# Mutating a minibinder against 7,8-dihydroneopterin aldolase

The target is 7,8-dihydroneopterin aldolase from Alkalilimnicola ehrlichii.

Target sequence: MSVGEFMDTVSIEGLRLATVIGVFEWEREVQQTLGLDLVLQVDIAAAASSDRLEDTVDYGALAADLAGFYQESRYQLVEALAEATAKRVLSRYPVVSTVTVRLAKPVKVPPAGNFDAVVTIARGRAAS

Starting binder sequence: GRKFDDVESVREFAKELGQHFSDKELEQILEIFKLIGKLDMSEEELEKAQKNIIMAMAQYTNDSTYTIPSKEFTLIFKDGKIELYDKNGNLLYQ

All structures and binding effects described here are computed, not measured.

## Y66H+I68S

Q: Does the Y66H+I68S variant bind less well than its parent, the starting design?

A: Yes, it is predicted to bind far less well. In the binder's first strand, Y66 lies against target W26, V30 and Q32, and I68 also meets V30. The variant cannot be placed reliably on the target. Smaller, more polar side chains probably cover this largely hydrophobic patch poorly, though neither mutation can be blamed alone.

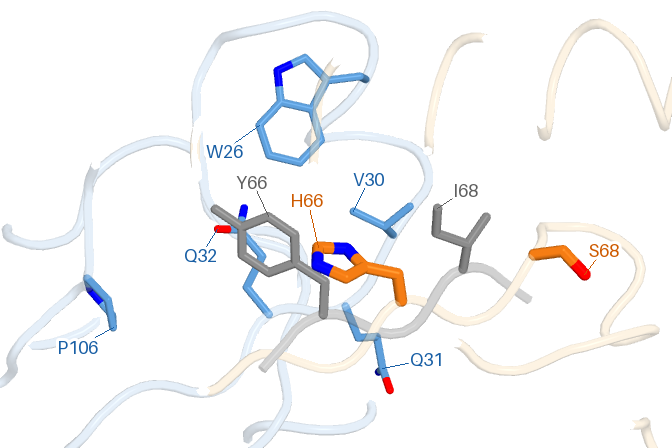
Y66H+I68S near target W26, V30 and Q32, with old side chains in gray, new ones in orange and target residues in blue. Throughout, dashed lines are the polar contacts of just the one model drawn; the text goes by what most predictions agree on, which may be fewer bonds.

## T65Y

Q: How would T65Y change the binder's engagement with the target?

A: It weakens predicted engagement. Binder T65 pairs its backbone with that of target T33 and rests against that residue, but with tyrosine no dependable binding arrangement emerges. Both amino acids suit strands, so the likelier difficulty is fitting a bulky ring beside the pairing.

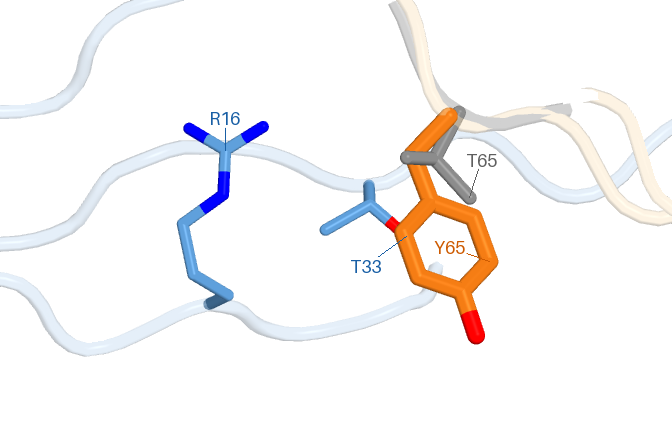
T65Y beside target R16 and T33.

## D5K

Q: Following D5K, how does the binder compare with the parent?

A: It is predicted to bind better and becomes the new parent. Neither residue at this binder loop position keeps a contact with the target, and elsewhere binder D63 loses its backbone hydrogen bond to target R16. The charge reversal might act on the fold or at long range, but the contacts do not explain the gain.

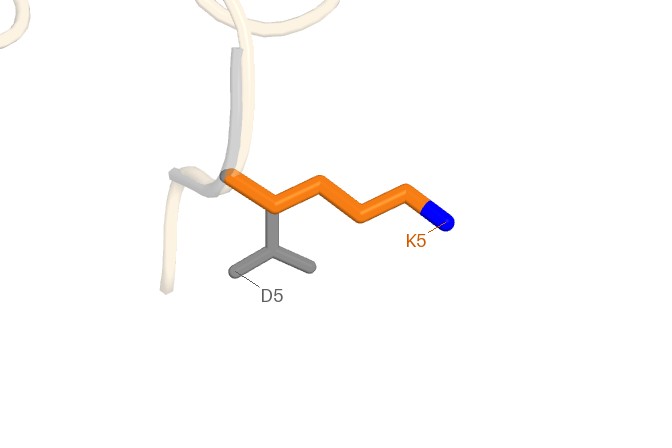
D5K, with no target residue near enough to draw.

## Y66L

Q: Does Y66L weaken binding relative to the parent?

A: Yes, by a large margin in the prediction. Leucine keeps the contact with target Q32 but loses W26 and V30. Binder S64 also gains a contact with target P106, while binder T65 stops resting against target T33. Hydrophobic character alone seems insufficient here, and the reach and flat face of tyrosine probably matter.

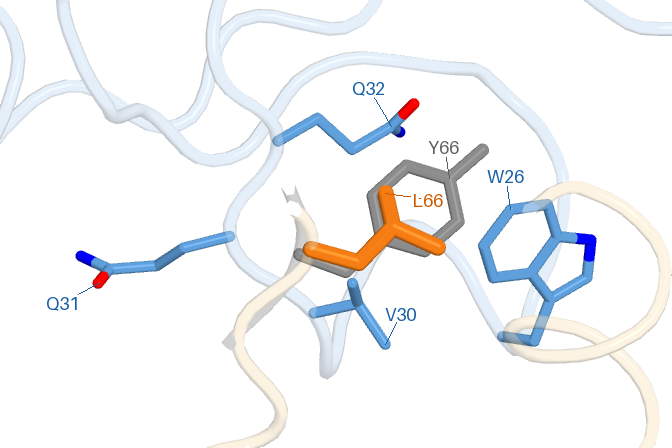
Y66L with target W26, V30, Q31 and Q32.

## K48Y+A58V

Q: What does K48Y+A58V do to engagement?

A: It greatly weakens modelled engagement. In the parent's third helix, K48 forms a salt bridge with target E29, and the backbone of A58 hydrogen-bonds to target K108. The variant has no trustworthy placement. Losing the charge pair is a plausible cause, but the two mutations are not separated.

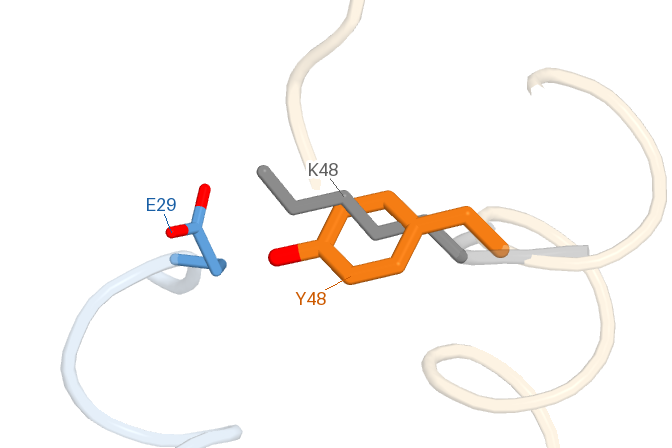
K48Y near target E29, with the variant laid onto the parent's pose.

## N52H

Q: With N52H, how does binding compare with the parent's?

A: It is computed to be far worse. Binder N52, a helical turn from K48, also sits against target E29, and with histidine the bound arrangement becomes uncertain. The larger ring may not fit where a compact amide does.

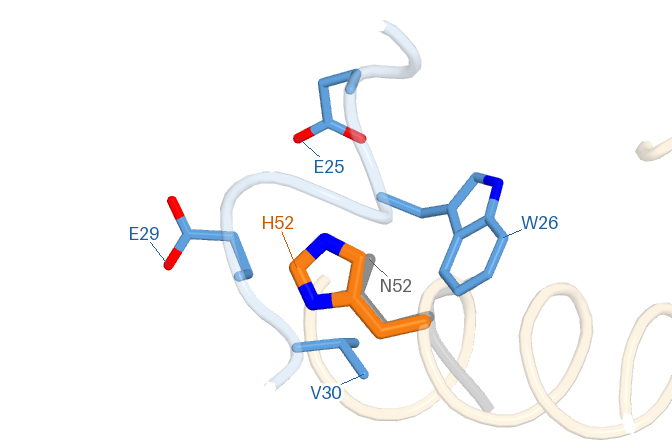
N52H among target E25, W26, E29 and V30.

## Q59N

Q: Does the Q59N variant bind less well than the parent?

A: No, it is predicted to bind better, and Q59N joins D5K in the parent. This residue in the binder's third helix touches target W26 both before and after. Asparagine keeps the amide on a side chain one carbon shorter, which may sit more comfortably by the indole, though the unchanged contacts offer no clear reason.

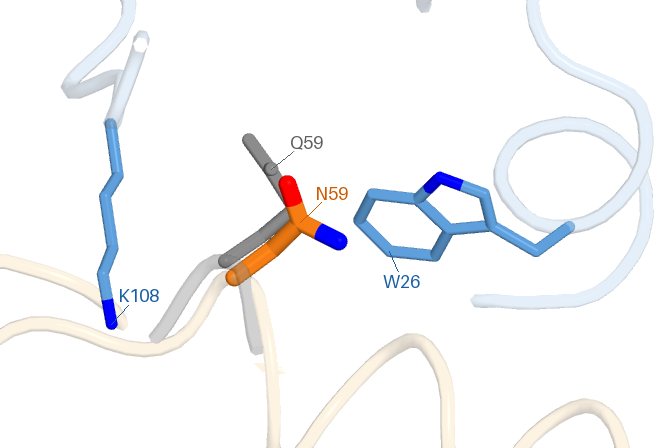
Q59N beside target W26 and K108.

## T67I

Q: How would T67I alter engagement?

A: It leaves predicted engagement about the same, so the parent stays. Either binder residue makes a backbone hydrogen bond with the backbone of target Q31, although binder T65 loses its packing against target T33. Threonine and isoleucine are both beta-branched and suit strands, which probably preserves the pairing.

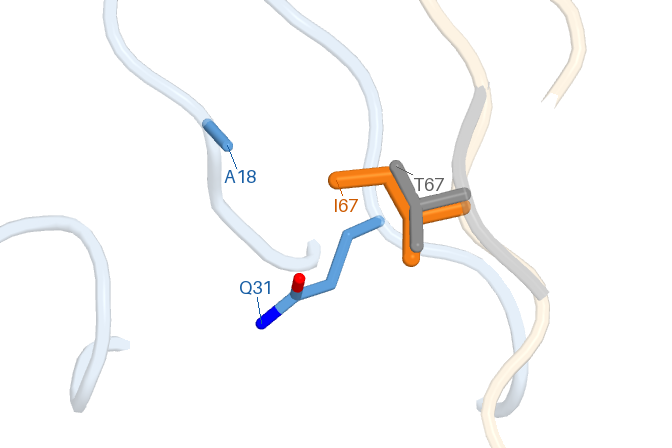
T67I with target A18 and Q31.

## F13M

Q: After F13M, where does the binder stand against the parent?

A: It is expected to bind comparably, and the mutation is not kept. Position 13 lies in the binder's first helix, where neither side chain has a lasting contact with the target. Methionine presumably serves as an adequate hydrophobic substitute within the fold.

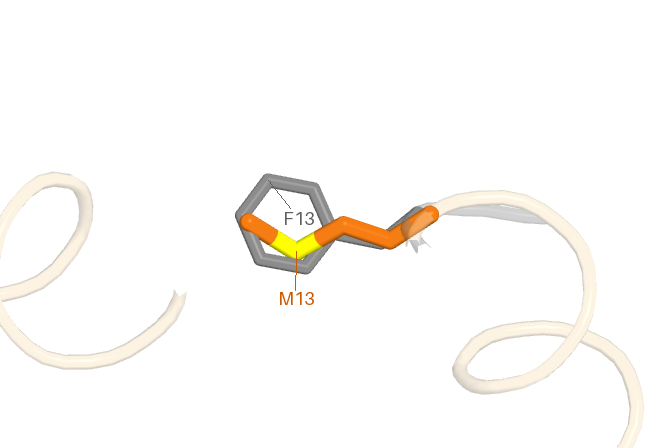
F13M, with no target residue within drawing distance.

## P69K+I82V

Q: Does P69K+I82V reduce binding?

A: No, predicted binding improves, and both mutations are carried forward. In the binder's first strand, P69 only grazes target E29, and K69 holds no regular contact. Neither does position 82 in the third strand, before or after.

The new contacts come from binder S64, which hydrogen-bonds to the backbone of target T33 and leans on target P106, while binder T65 gives up its packing against T33. Removing proline may let the strand settle differently, but either mutation could be responsible.

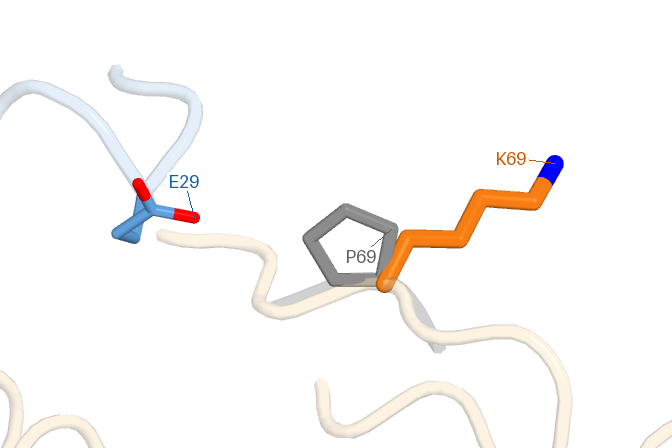
P69K near target E29.

## T61S

Q: How does T61S affect engagement?

A: It sharply weakens computed engagement. From a binder loop, T61 nestles against target K108 and N114, whereas serine merely brushes N114. Serine retains the hydroxyl but lacks the methyl group, which suggests that this small piece of packing matters a great deal.

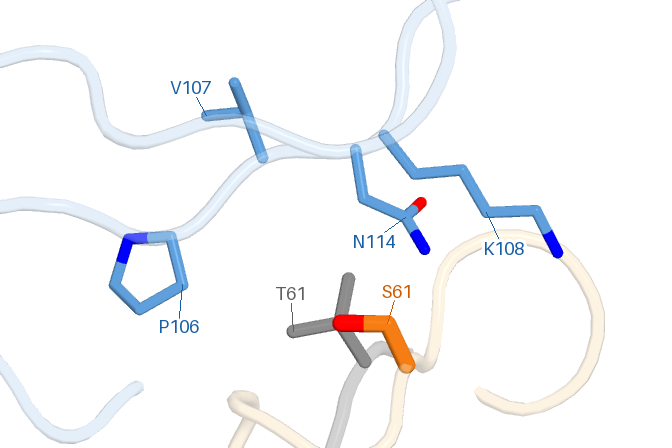
T61S with target P106, V107, K108 and N114.

## N59Y

Q: Following N59Y, how does the variant compare with the parent?

A: Its predicted binding is comparable, so the binder keeps N59. Tyrosine contacts target W26, as asparagine does. Since a large ring does about as well as a small amide, shortness alone is unlikely to explain the earlier gain from Q59N.

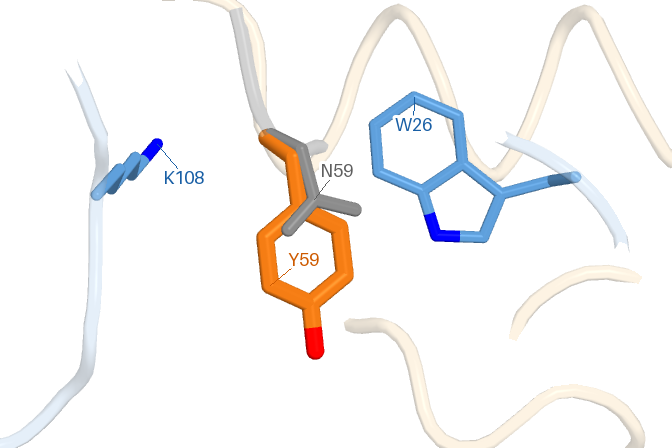
N59Y beside target W26 and K108.

## A58L+Y66W

Q: Does the A58L+Y66W variant bind less well than the parent?

A: Yes, far less well in the prediction. Binder L58 retains the backbone bond to target K108, and binder W66 still meets target W26, V30 and Q32. However, binder D63 and S64 both lose contact with target P106, and S64 loses its bond to target T33. Added bulk at either position may displace that binder loop.

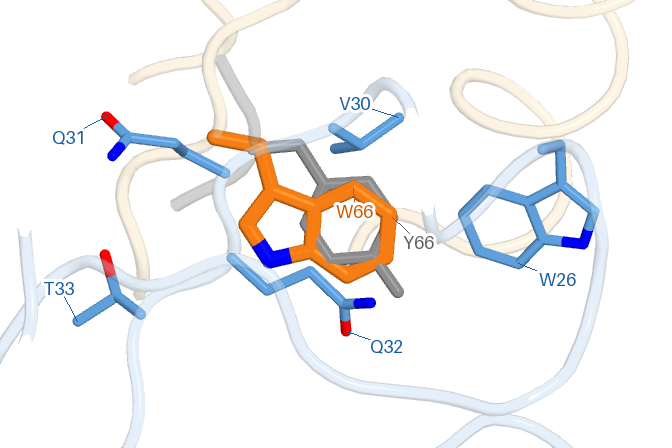
Y66W with target W26, V30, Q31, Q32 and T33.

## N52D

Q: How would N52D change engagement?

A: It weakens predicted engagement severely. Aspartate is close to asparagine in shape and still touches target E29, but it puts one negative charge beside another, making repulsion the likely cause. Binder S64 also loses its contacts with target T33 and P106.

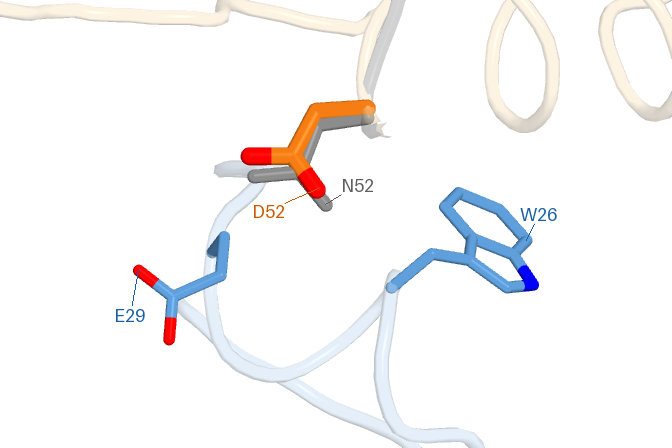
N52D near target W26 and E29.

## A58Y

Q: With A58Y, how does the binder measure up to the parent?

A: It is modelled to bind similarly, and alanine stays. The hydrogen bond to target K108 comes from the binder's backbone and survives the swap. This tolerance hints that K48Y and Y66W drove the losses in the earlier pairs, although valine and leucine are never tried alone at position 58.

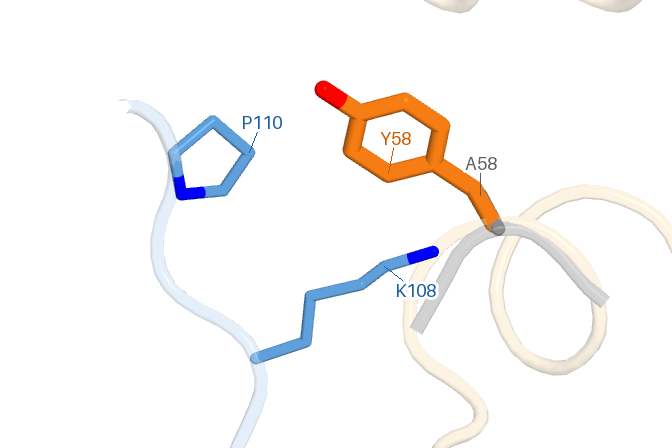
A58Y beside target K108 and P110.

## T65E

Q: Does T65E make the binder bind less well?

A: No, it is predicted to bind about as well, and the parent is unchanged. Binder E65 keeps the backbone pairing with target T33, adds packing there and forms a salt bridge with target R16. Meanwhile, binder D63 loses its backbone bond to R16, which the current parent has regained, and binder S64 lets go of target T33 and P106. The gains and losses appear to cancel.

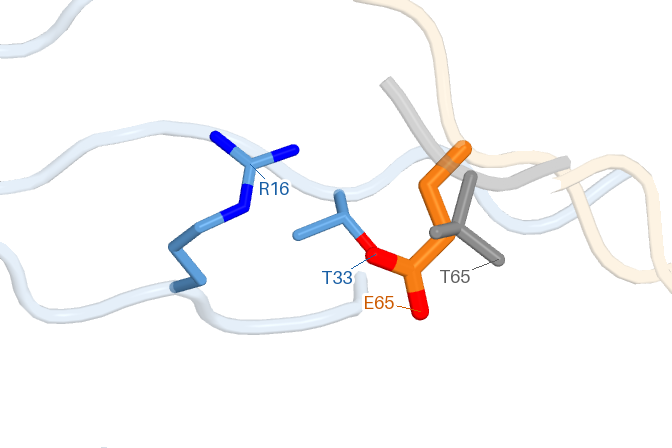
T65E with target R16 and T33.

## K48D+Y66D

Q: What happens to engagement with K48D+Y66D?

A: It becomes far weaker in the prediction, with no reliable bound arrangement. Binder K48, the salt-bridge partner of target E29, turns into a like charge, and the ring covering target W26 and V30 gives way to a small carboxylate. Both changes look unfavorable, but their shares are unknown.

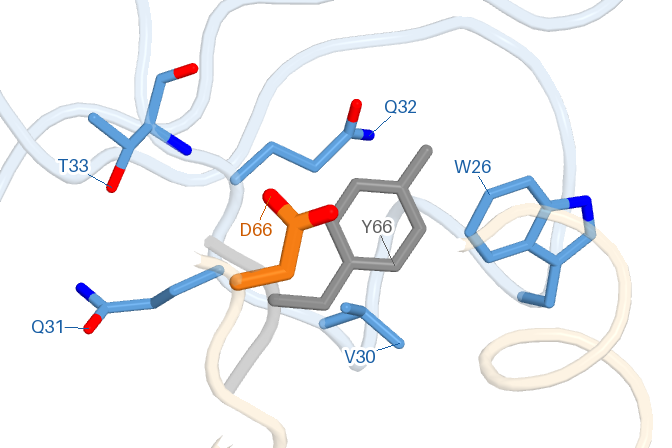
Y66D near target W26, V30 and Q32, with the variant laid onto the parent's pose.

## M55T

Q: Following M55T, how does binding compare with the parent's?

A: It is expected to be far worse. Threonine still touches target W26 from the binder's third helix, but binder I68 loses its contact with target V30. The long, flexible methionine probably fills space beside the indole that a short, branched residue cannot, and threonine also suits helices less well.

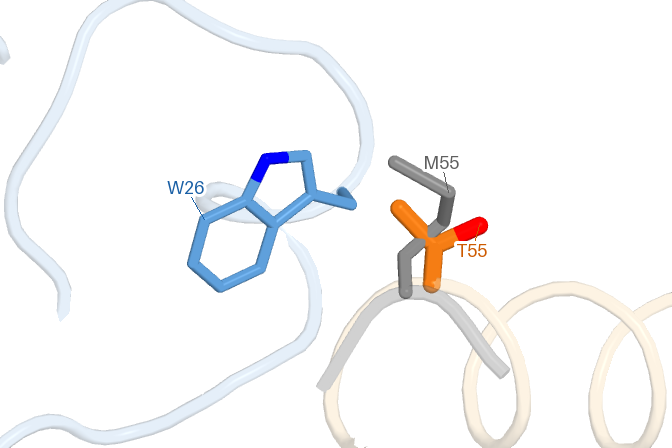
M55T beside target W26.

## D5K+Q59N+P69K+I82V

The best design carries these four mutations and is predicted to bind far better than the starting design, with a confidently modelled interface.

Final binder sequence: GRKFKDVESVREFAKELGQHFSDKELEQILEIFKLIGKLDMSEEELEKAQKNIIMAMANYTNDSTYTIKSKEFTLIFKDGKVELYDKNGNLLYQ

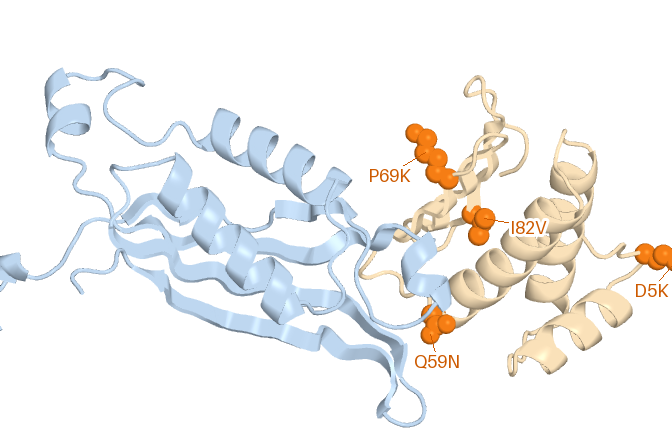
The final complex, with the target in pale blue, the binder in pale orange and side chains that differ from the start as orange spheres.

## What this target wants from a binder

The predictions favor close coverage of target W26 and V30, using tyrosine at binder position 66 and methionine at 55, with hydrophobic I68 alongside. At target E29, they favor a positive K48 and a compact, neutral N52. Against target K108 and N114, they favor threonine at binder position 61, methyl group included.

Binder positions 58, 65 and 67 hydrogen-bond through their backbones to target K108, T33 and Q31, and they tolerate tyrosine, glutamate and isoleucine respectively. Position 59 does well with asparagine or tyrosine. The contacts of binder D63 and S64 with target R16, T33 and P106 appear worth preserving, and mutations away from direct contacts can also improve predicted binding.

The predictions argue against an acid or histidine at binder position 52, tyrosine at 65, trimming M55 or T61, and replacing Y66, since every variant that loses this tyrosine fares far worse.